# A helical minibinder for a MerR family regulatory protein

An arginine stood out midway along the binding site, a positive charge beside a strip of hydrophobic side chains with acidic residues on either side. It belonged to the target, a MerR family regulatory protein from Actinomycetes.

Target sequence: MGQPDDMLDDENYPAYTMGRAAEIVGCSQDFLRRLGEAKLIDPHRSAGGHRRYSRYQLRLAARAHRMCEQGTDMAAACRIIILEDQLEEALRHNQSDPTH

Starting binder sequence: SKKKKGLKKVLLRVLKQLRKTLKILKKLKKKSKSSSDKKEIEKAEKEVQAMIKRVKSVVKNVDNVNPEFINKIIKETAALLQRVIKLIFKILDS

Backbone model:
């Protein structure tokens, strides 16, 4: 759920190292690697090959981490997050197309 | 237990997604002019309705089922949602 005020920031800029991202999310670095393997996030790679995460990707990781703490398998958690976002897109499409 | 309480929250989360999906399917059926699309939508509606009933039953009995069964139901629900959402976007894009 986005707030209008947050639309002014470039949330897709890959500002965060893996270590900093893990610290902000409150998860292990291994958890972040596994989210990439599960295809929930695809972080940018620096020239040295190091992962860089965007603020948007940190939010996805936080959602996944919370579901896993609740007892859900990581693969299922990632799949559900993707599906939730797709459903929100479908709902917006139906609501914003009244016309023509 | 704490694990079951967390899994119950996930069950309620996917139940909400099932209900949203059903609402979209009903709207698409009303708008559809294709007999073939209407049949696919009706099949998806029945599957989603059946899963809603199943998830509600698991939520009601959550204390009496093991966490592995709850995870199985969550995984089955996610698989159904994925298949139905693909259908929704196929129809929206056509």
């Amino acid at each position: 759920m986005g707030q209008p005020d947050d639309m002014l920031d470039d949330e897709n800029y890959p500002a965060y190292t893996m270590g900093r991202a893990a610290e902000i999310v409150g998860c292990s670095q291994d958890f972040l690697r596994r989210l990439g393997e599960a295809k929930l996030i695809d972080p940018h790679r620096s020239a040295g090959g190091h992962r860089r995460y965007s603020r948007y990707q940190l939010r996805l990781a936080a959602r996944a981490h919370r579901m896993c703490e609740q007892g859900t398998d990581m693969a299922a958690a990632c799949r559900i997050i993707i599906l939730e976002d797709q459903l929100e897109e479908a709902l917006r499409h139906n609501q914003s197309d009244p016309t023509h | 237990s704490k694990k079951k309480k967390g899994l119950k929250k996930v069950l309620l989360r996917v139940l909400k997604q099932l209900r949203k999906t059903l609402k979209i399917l009903k709207k698409l059926k009303k708008k559809s002019k294709s007999s073939s699309d209407k049949k696919e939508i009706e099949k998806a509606e029945k599957e989603v309705q059946a899963m809603i009933k199943r998830v509600k039953s698991v939520v009601k009995n959550v204390d009496n089922v093991n966490p592995e069964f709850i995870n199985k139901i969550i995984k089955e629900t996610a698989a159904l949602l994925q298949r139905v959402i693909k259908l929704i976007f196929k129809i929206l894009d056509s």

The 94-residue binder lay against the site with its first and third helices. Each trial applied three changes to the parent, the best design up to that point, so no change was tested alone. All structures and effects on binding were computational predictions, and none was measured.

## Trial 1: Gly6Ala + Lys20Asp + Ile74Val

Binder Lys20 formed a salt bridge with target Glu88 and rested on Leu91, while binder Gly6 and Ile74 made only glancing contacts. The variant's predicted affinity was far lower than the parent's. Ala6 pressed against target Gln70, and Asp20 lost the bridge. Placing an acid near a glutamate probably contributed.

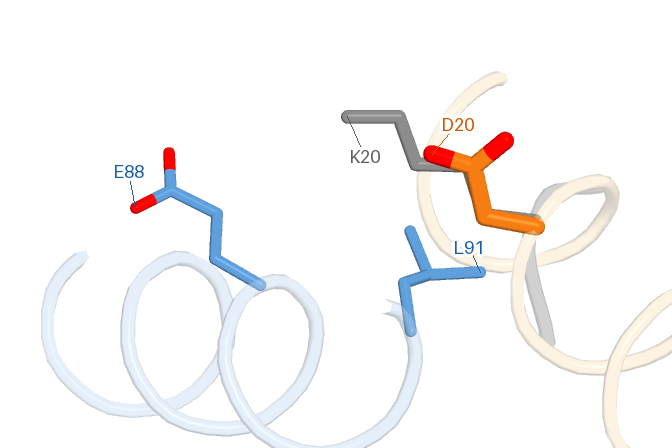
Lys20Asp near target Glu88 and Leu91, with the old side chain gray, the new one orange and target residues blue. Here and below, any dashes link polar atoms that lie close in one sampled model; a bond that most other predictions lack is treated as absent in the text.

## Trial 2: Gly6Asn + Ser32Val + Ser57Ala

Gly6 grazed target Gln70, and neither serine had a steady target contact. The variant was modelled to engage the target far less strongly than the parent. Only Asn6 reached the target, packing against its Gln70. Crowding there was plausible, though the other changes could have affected the binder's fold.

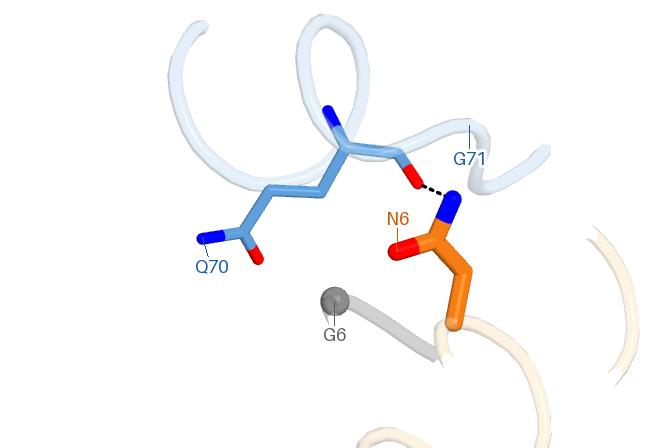
Gly6Asn near target Gln70 and Gly71.

## Trial 3: Lys20Tyr + Ile24Asn + Ile74Leu

Lys20 paired with target Glu88, Ile24 lay against target Leu91, and Ile74 touched the site lightly. The computed outcome was a loss of binding. Tyr20 covered target Leu87 and Leu91, and Asn24 hydrogen-bonded to target Asn94, but these gains apparently did not repay the lost salt bridge.

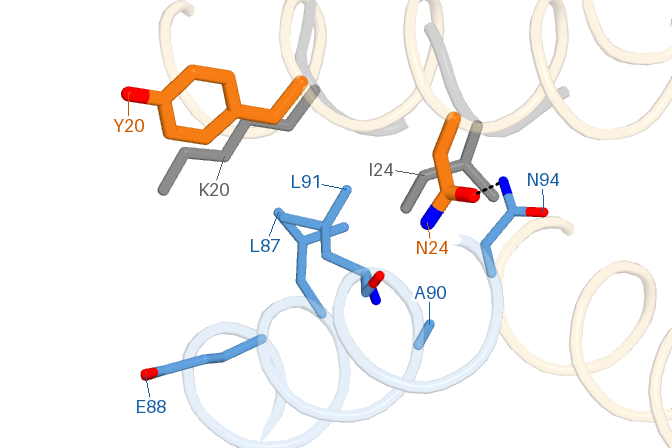
Ile24Asn and Lys20Tyr near target Leu87, Glu88, Leu91 and Asn94.

## Trial 4: Leu7Phe + Arg13Tyr + Ala79Ser

Leu7 shared a backbone hydrogen bond with target Gln70, Arg13 bridged to target Glu84, and Ala79 brushed target Arg79. Benchmarked against the parent, the variant ranked lower for predicted binding. Tyr13 hydrogen-bonded to target Arg63 and Glu84, and Ser79 to target Arg79. Losing the charge pair and the backbone bond may have outweighed these additions.

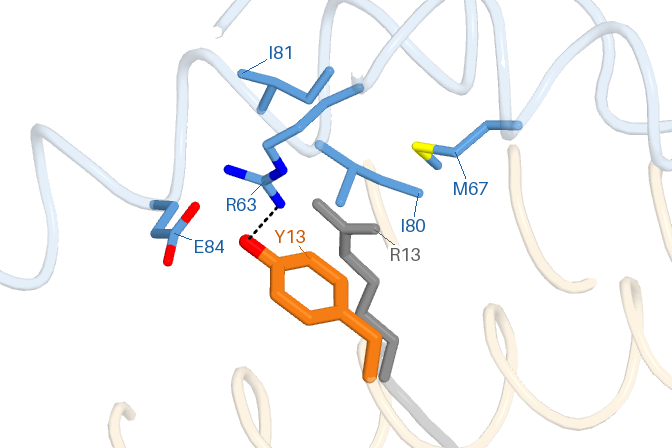
Arg13Tyr near target Arg63, Ile80 and Glu84.

## Trial 5: Gln17Leu + Ile24Leu + Phe89Leu

Gln17 lay against target Glu84 and Leu87, Ile24 against target Leu91, and Phe89 across target Gln86, Glu89 and Ala90. The changes were expected to improve binding, and the variant became the parent. Leu17 kept the same neighbours, Leu24 added target Asn94, and Leu89 retained only target Gln86. Leucine at 17 plausibly suited the hydrophobic strip better than a polar amide, although the credit could not be divided.

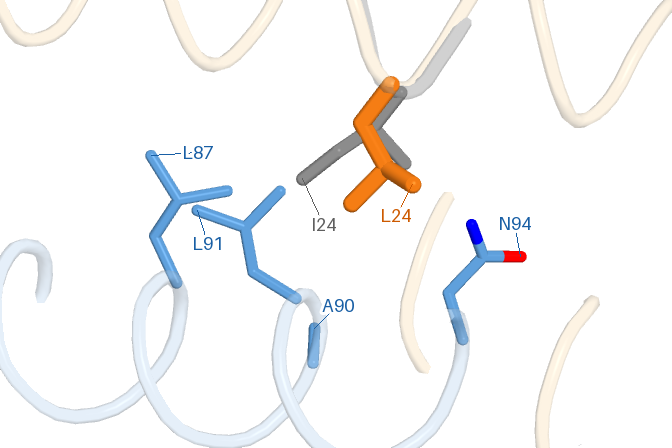
Ile24Leu near target Leu91 and Asn94.

## Trial 6: Val10Lys + Leu24Phe + Gln82Tyr

Val10 touched target Gln70, Leu24 met target Leu91 and Asn94, and Gln82 hydrogen-bonded to target Arg79. Predicted recognition of the target was far poorer than in the parent. The variant could not be placed reliably, so no contacts explained the result. Three larger side chains may have overfilled the interface.

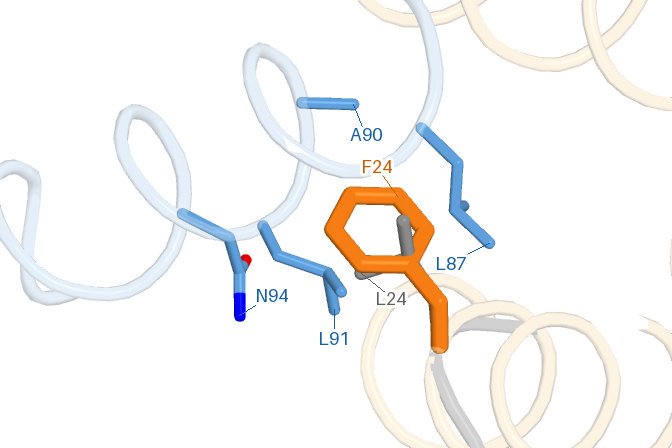
Leu24Phe near target Leu91 and Asn94, with the variant laid onto the parent's pose.

## Trial 7: Val10Tyr + Arg13Tyr + Leu92Trp

Val10 met target Gln70, Arg13 paired with target Glu84, and Leu92 rested on target Ala90 and His93. Modelled affinity fell below the parent's. All three aromatic residues found contacts, including hydrogen bonds from the tyrosines to target Gln70 and Glu84. However, the binder lost the salt bridge, Leu7's backbone bond and packing by Leu17, suggesting that the rings displaced existing contacts.

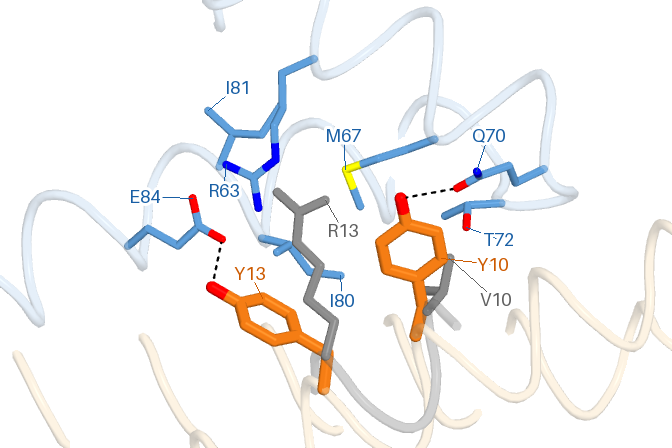
Arg13Tyr and Val10Tyr near target Met67, Gln70, Ile80 and Glu84.

## Trial 8: Ala78Glu + Ala79Trp + Leu89Asn

On the third helix, Ala78 sat against target Arg79, Ala79 skimmed it, and Leu89 touched target Gln86. The variant was predicted to engage far less strongly than the parent. Glu78 bridged to the arginine, but Trp79 and Asn89 made little or no contact. Binder Leu7 lost its hold on target Gln70 and Gly71, perhaps because bulk at 78 shifted the binder.

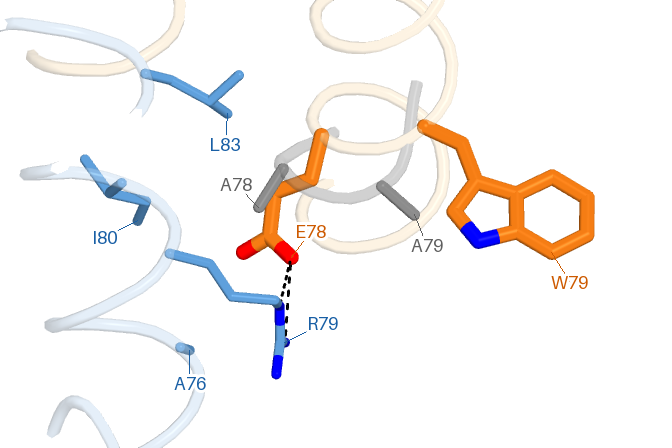
Ala78Glu and Ala79Trp near target Arg79, Ile80 and Leu83.

## Trial 9: Leu7Thr + Ile88Leu + Leu89Ile

Leu7 held target Gln70 and Gly71, Ile88 grazed target Ala90, and Leu89 met target Gln86. The predicted outcome was a large loss of binding. Thr7 and Leu88 had no steady contact, Ile89 had only faint ones, and binder Asn71 lost its bond to target Gly71. A small polar residue at 7 may have loosened that end of the interface.

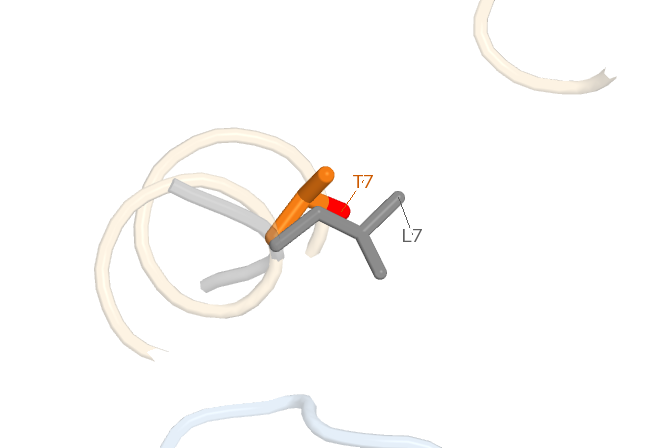
Leu7Thr, with the parent laid onto the new pose and no target residue near enough to draw.

## Trial 10: Gly6Tyr + Lys9His + Lys31Ser

Gly6 and Lys9 brushed target Gln70, and Lys31 hydrogen-bonded to target Asn94. The variant ranked far below the parent for computed binding. Tyr6 lay on target Met67 and Gln70, while His9 and Ser31 found no partner. Binder Leu7 lost its backbone bond, possibly because the ring wedged the first helix away.

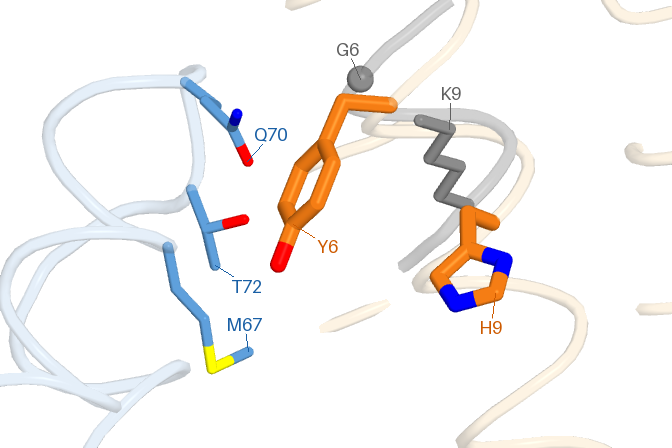
Gly6Tyr and Lys9His near target Met67, Gln70 and Thr72.

## Trial 11: Lys20Arg + Gln82Glu + Ile85Leu

Lys20 paired with target Glu88, Gln82 hydrogen-bonded to target Arg79, and Ile85 lay on target Leu83. The changes were expected to strengthen binding, and all three were carried into the new parent. Arg20 kept its bridge, Glu82 formed one with target Arg79, and Leu85 moved to target Gln86. Binder Asn71 and Ile74 also closed onto target Thr72. Turning a neutral hydrogen bond into a charge pair was a likely contributor, though not one tested separately.

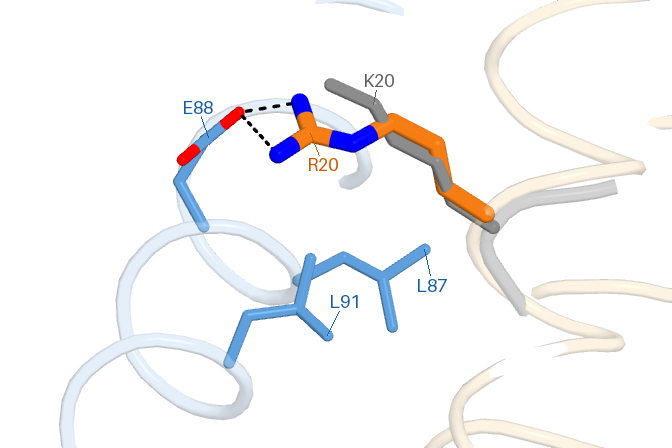
Lys20Arg near target Leu87, Glu88 and Leu91.

## Trial 12: Leu24Met + Glu82Met + Ile88Pro

Leu24 touched target Leu91 and Asn94, Glu82 paired with target Arg79, and Ile88 had no steady partner. Modelled recognition was poorer than in the parent. Met24 shifted toward target Leu87, and Met82 kept its neighbours without the salt bridge. That loss may have mattered, as may a proline distorting the third helix.

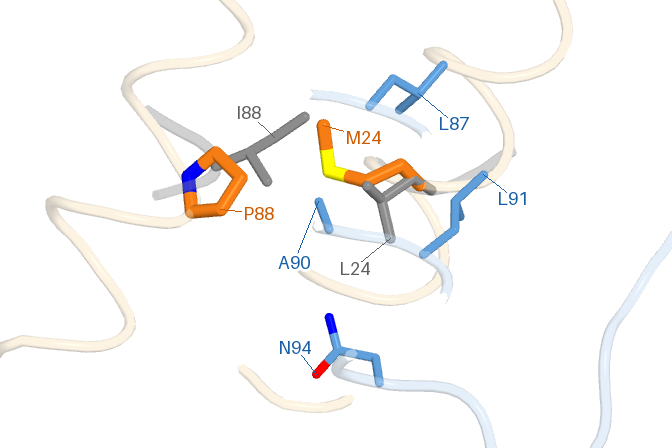
Leu24Met and Ile88Pro with target Leu87, Ala90, Leu91 and Asn94.

## Trial 13: Arg13Ser + Lys30Arg + Asn71Glu

Arg13 bridged to target Glu84, Lys30 made no steady contact, and Asn71 hydrogen-bonded to the backbone of target Gly71 and Asp73. Computed affinity was far below the parent's. Ser13 touched target Ile80 instead, while Glu71 and binder Leu7 lost their hydrogen bonds. Two anchors seemed to have gone together, and target Asp73 may have repelled the new acid.

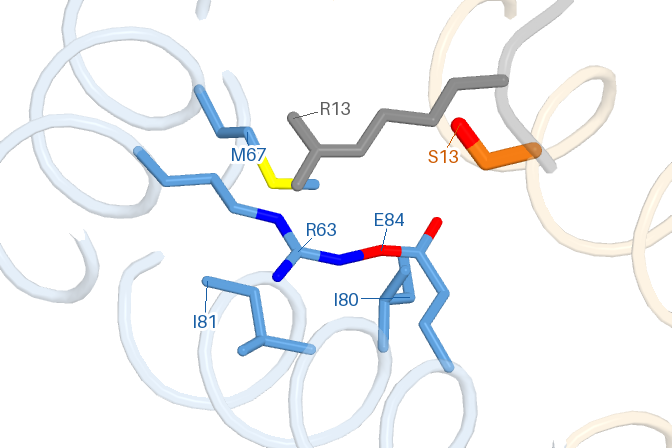
Arg13Ser near target Met67, Ile80 and Glu84.

## Trial 14: Asn71Ser + Lys75Asn + Ala78Tyr

Asn71 held the target's loop, Lys75 paired with target Asp73, and Ala78 met target Arg79. In the prediction, the variant engaged less strongly than the parent. Tyr78 spread over target Arg79 and Leu83, but Ser71 and Asn75 lost the loop, probably because they were too short. Binder Leu7 also came away.

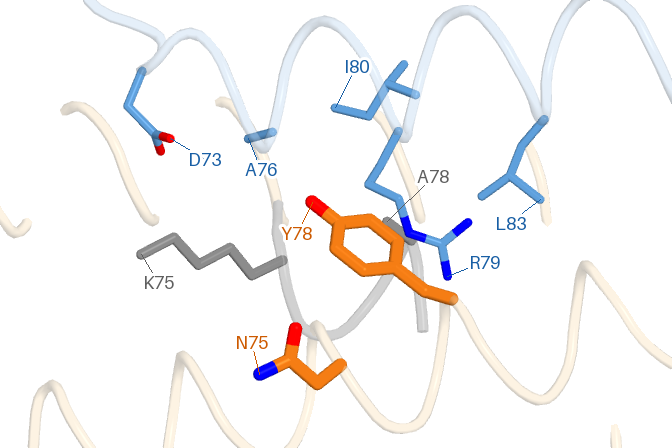
Ala78Tyr and Lys75Asn near target Asp73, Arg79 and Leu83.

## Trial 15: Gly6Ser + Val14Ala + Leu24Met

Gly6 skimmed target Gln70, Val14 rested on target Ile80, and Leu24 met target Leu91 and Asn94. The modelled result was a large loss of binding. Ser6 packed against target Gln70 as binder Leu7 and Val10 left it. Ala14 scarcely reached target Ile80, and Met24 traded target Asn94 for Ala90. Added bulk at 6 and a gap at 14 were both plausible causes.

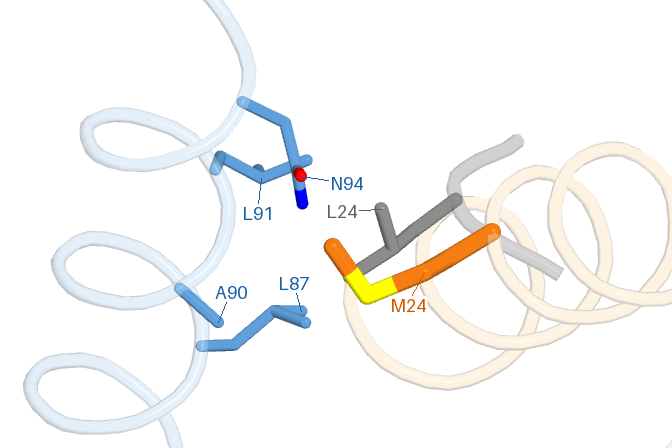
Leu24Met near target Ala90, Leu91 and Asn94.

## Trial 16: Asn71Lys + Ala79Asp + Leu85Ile

Asn71 bonded to the target's loop, Ala79 grazed target Arg79, and Leu85 touched target Gln86. Set against the parent, the variant ranked lower for predicted binding. Asp79 gained a salt bridge to the arginine and Ile85 returned to target Leu83, but Lys71 hardly met the loop. The missing hydrogen bonds probably cost more than the bridge supplied.

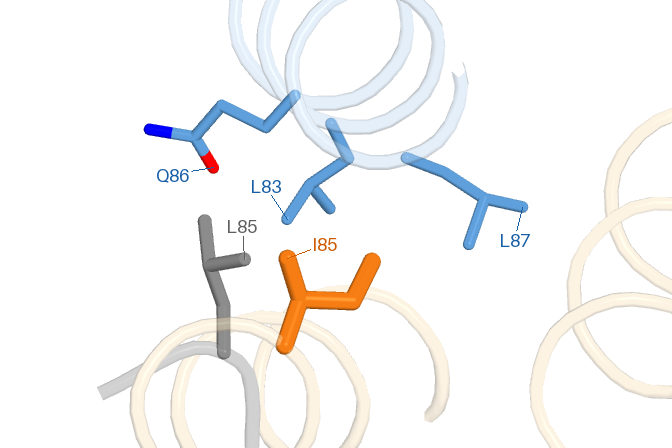
Leu85Ile near target Leu83, Gln86 and Leu87.

## Trial 17: Lys31Arg + Lys75Arg + Ala79Val

Lys31 hydrogen-bonded to target Asn94, Lys75 paired with target Asp73, and Ala79 brushed target Arg79. The changes were expected to leave binding about as it was, and the parent was retained. Both arginines reproduced the lysines' polar bonds and Val79 stayed peripheral, which likely explained the similar result.

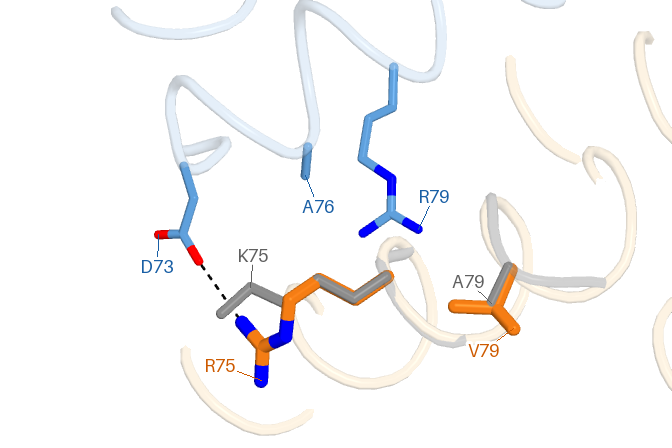
Lys75Arg and Ala79Val near target Asp73, Ala76 and Arg79.

## Trial 18: Val14Trp + Arg20Gly + Ala79Glu

Val14 sat on target Ile80, Arg20 bridged to target Glu88, and Ala79 lay just within reach of target Arg79. Computed recognition was far poorer than in the parent. Trp14 still met the isoleucine, Gly20 lost the bridge, and Glu79 found no partner. Binder Leu7 and Val10 left target Gln70. Tryptophan may have propped the first helix away, and glycine may have destabilised it.

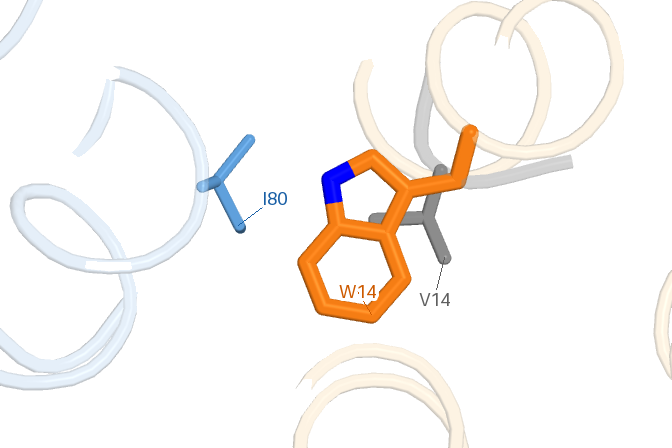
Val14Trp beside target Ile80.

## Trial 19: Arg13Asp + Leu17Ser + Asn71Leu

Arg13 paired with target Glu84, Leu17 nestled among target Ile80, Leu83, Glu84 and Leu87, and binder Asn71 held the target's loop. Predicted affinity was far lower than the parent's. No dependable arrangement emerged from which to read contacts. Reversing a charge, shrinking a hydrophobic side chain and removing an amide presumably undermined three parts of the interface at once.

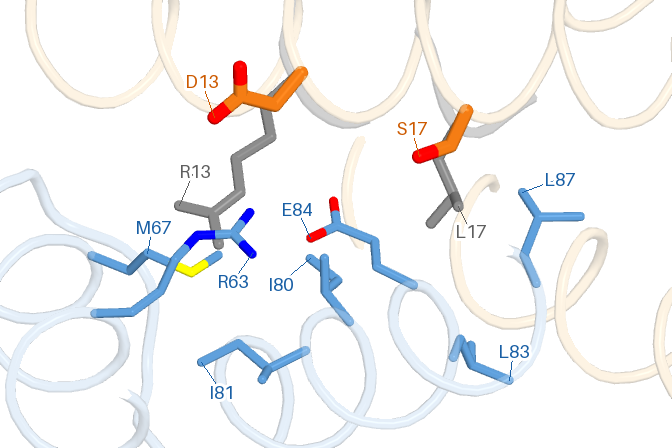
Arg13Asp and Leu17Ser with target Ile80, Leu83, Glu84 and Leu87.

## The best design

The variant from trial 11 was the best overall, with predicted binding far better than that of the starting design. It carried Gln17Leu + Lys20Arg + Ile24Leu + Gln82Glu + Ile85Leu + Phe89Leu.

Final binder sequence: SKKKKGLKKVLLRVLKLLRRTLKLLKKLKKKSKSSSDKKEIEKAEKEVQAMIKRVKSVVKNVDNVNPEFINKIIKETAALLERVLKLILKILDS

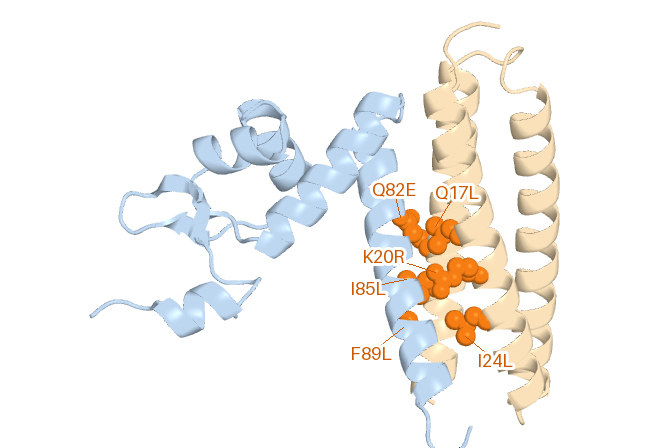
The final complex, with the target pale blue, the binder pale orange and side chains that differ from the start as orange spheres.

## What the target wanted from a binder

The predictions favored medium-sized aliphatic side chains along the target's hydrophobic strip of Ile80, Leu83, Leu87 and Leu91. Binder Val14, Leu17, Leu24, Ile74 and Leu81 covered it, with binder Leu85 and Leu92 packing alongside.

Around the strip, they favored complementary charges: positive side chains at binder positions 13, 20 and 75, facing target Glu84, Glu88 and Asp73, and a glutamate at binder position 82, facing target Arg79. Either lysine or arginine made the bridge at 20 and 75.

At the target's Gln70 to Asp73 stretch, they favored keeping binder Gly6, Leu7 and Asn71: a glycine that left room, a leucine held by a backbone hydrogen bond, and an amide bonded to the loop. Every variant that changed one of these had weaker predicted binding, though always alongside other changes.

With the same caveat, the predictions argued against removing established salt bridges, placing aromatic rings at binder positions 10, 13, 14 or 78, and introducing proline or glycine into the contacting helices. A new contact was no assurance of better predicted binding when an existing anchor was lost with it.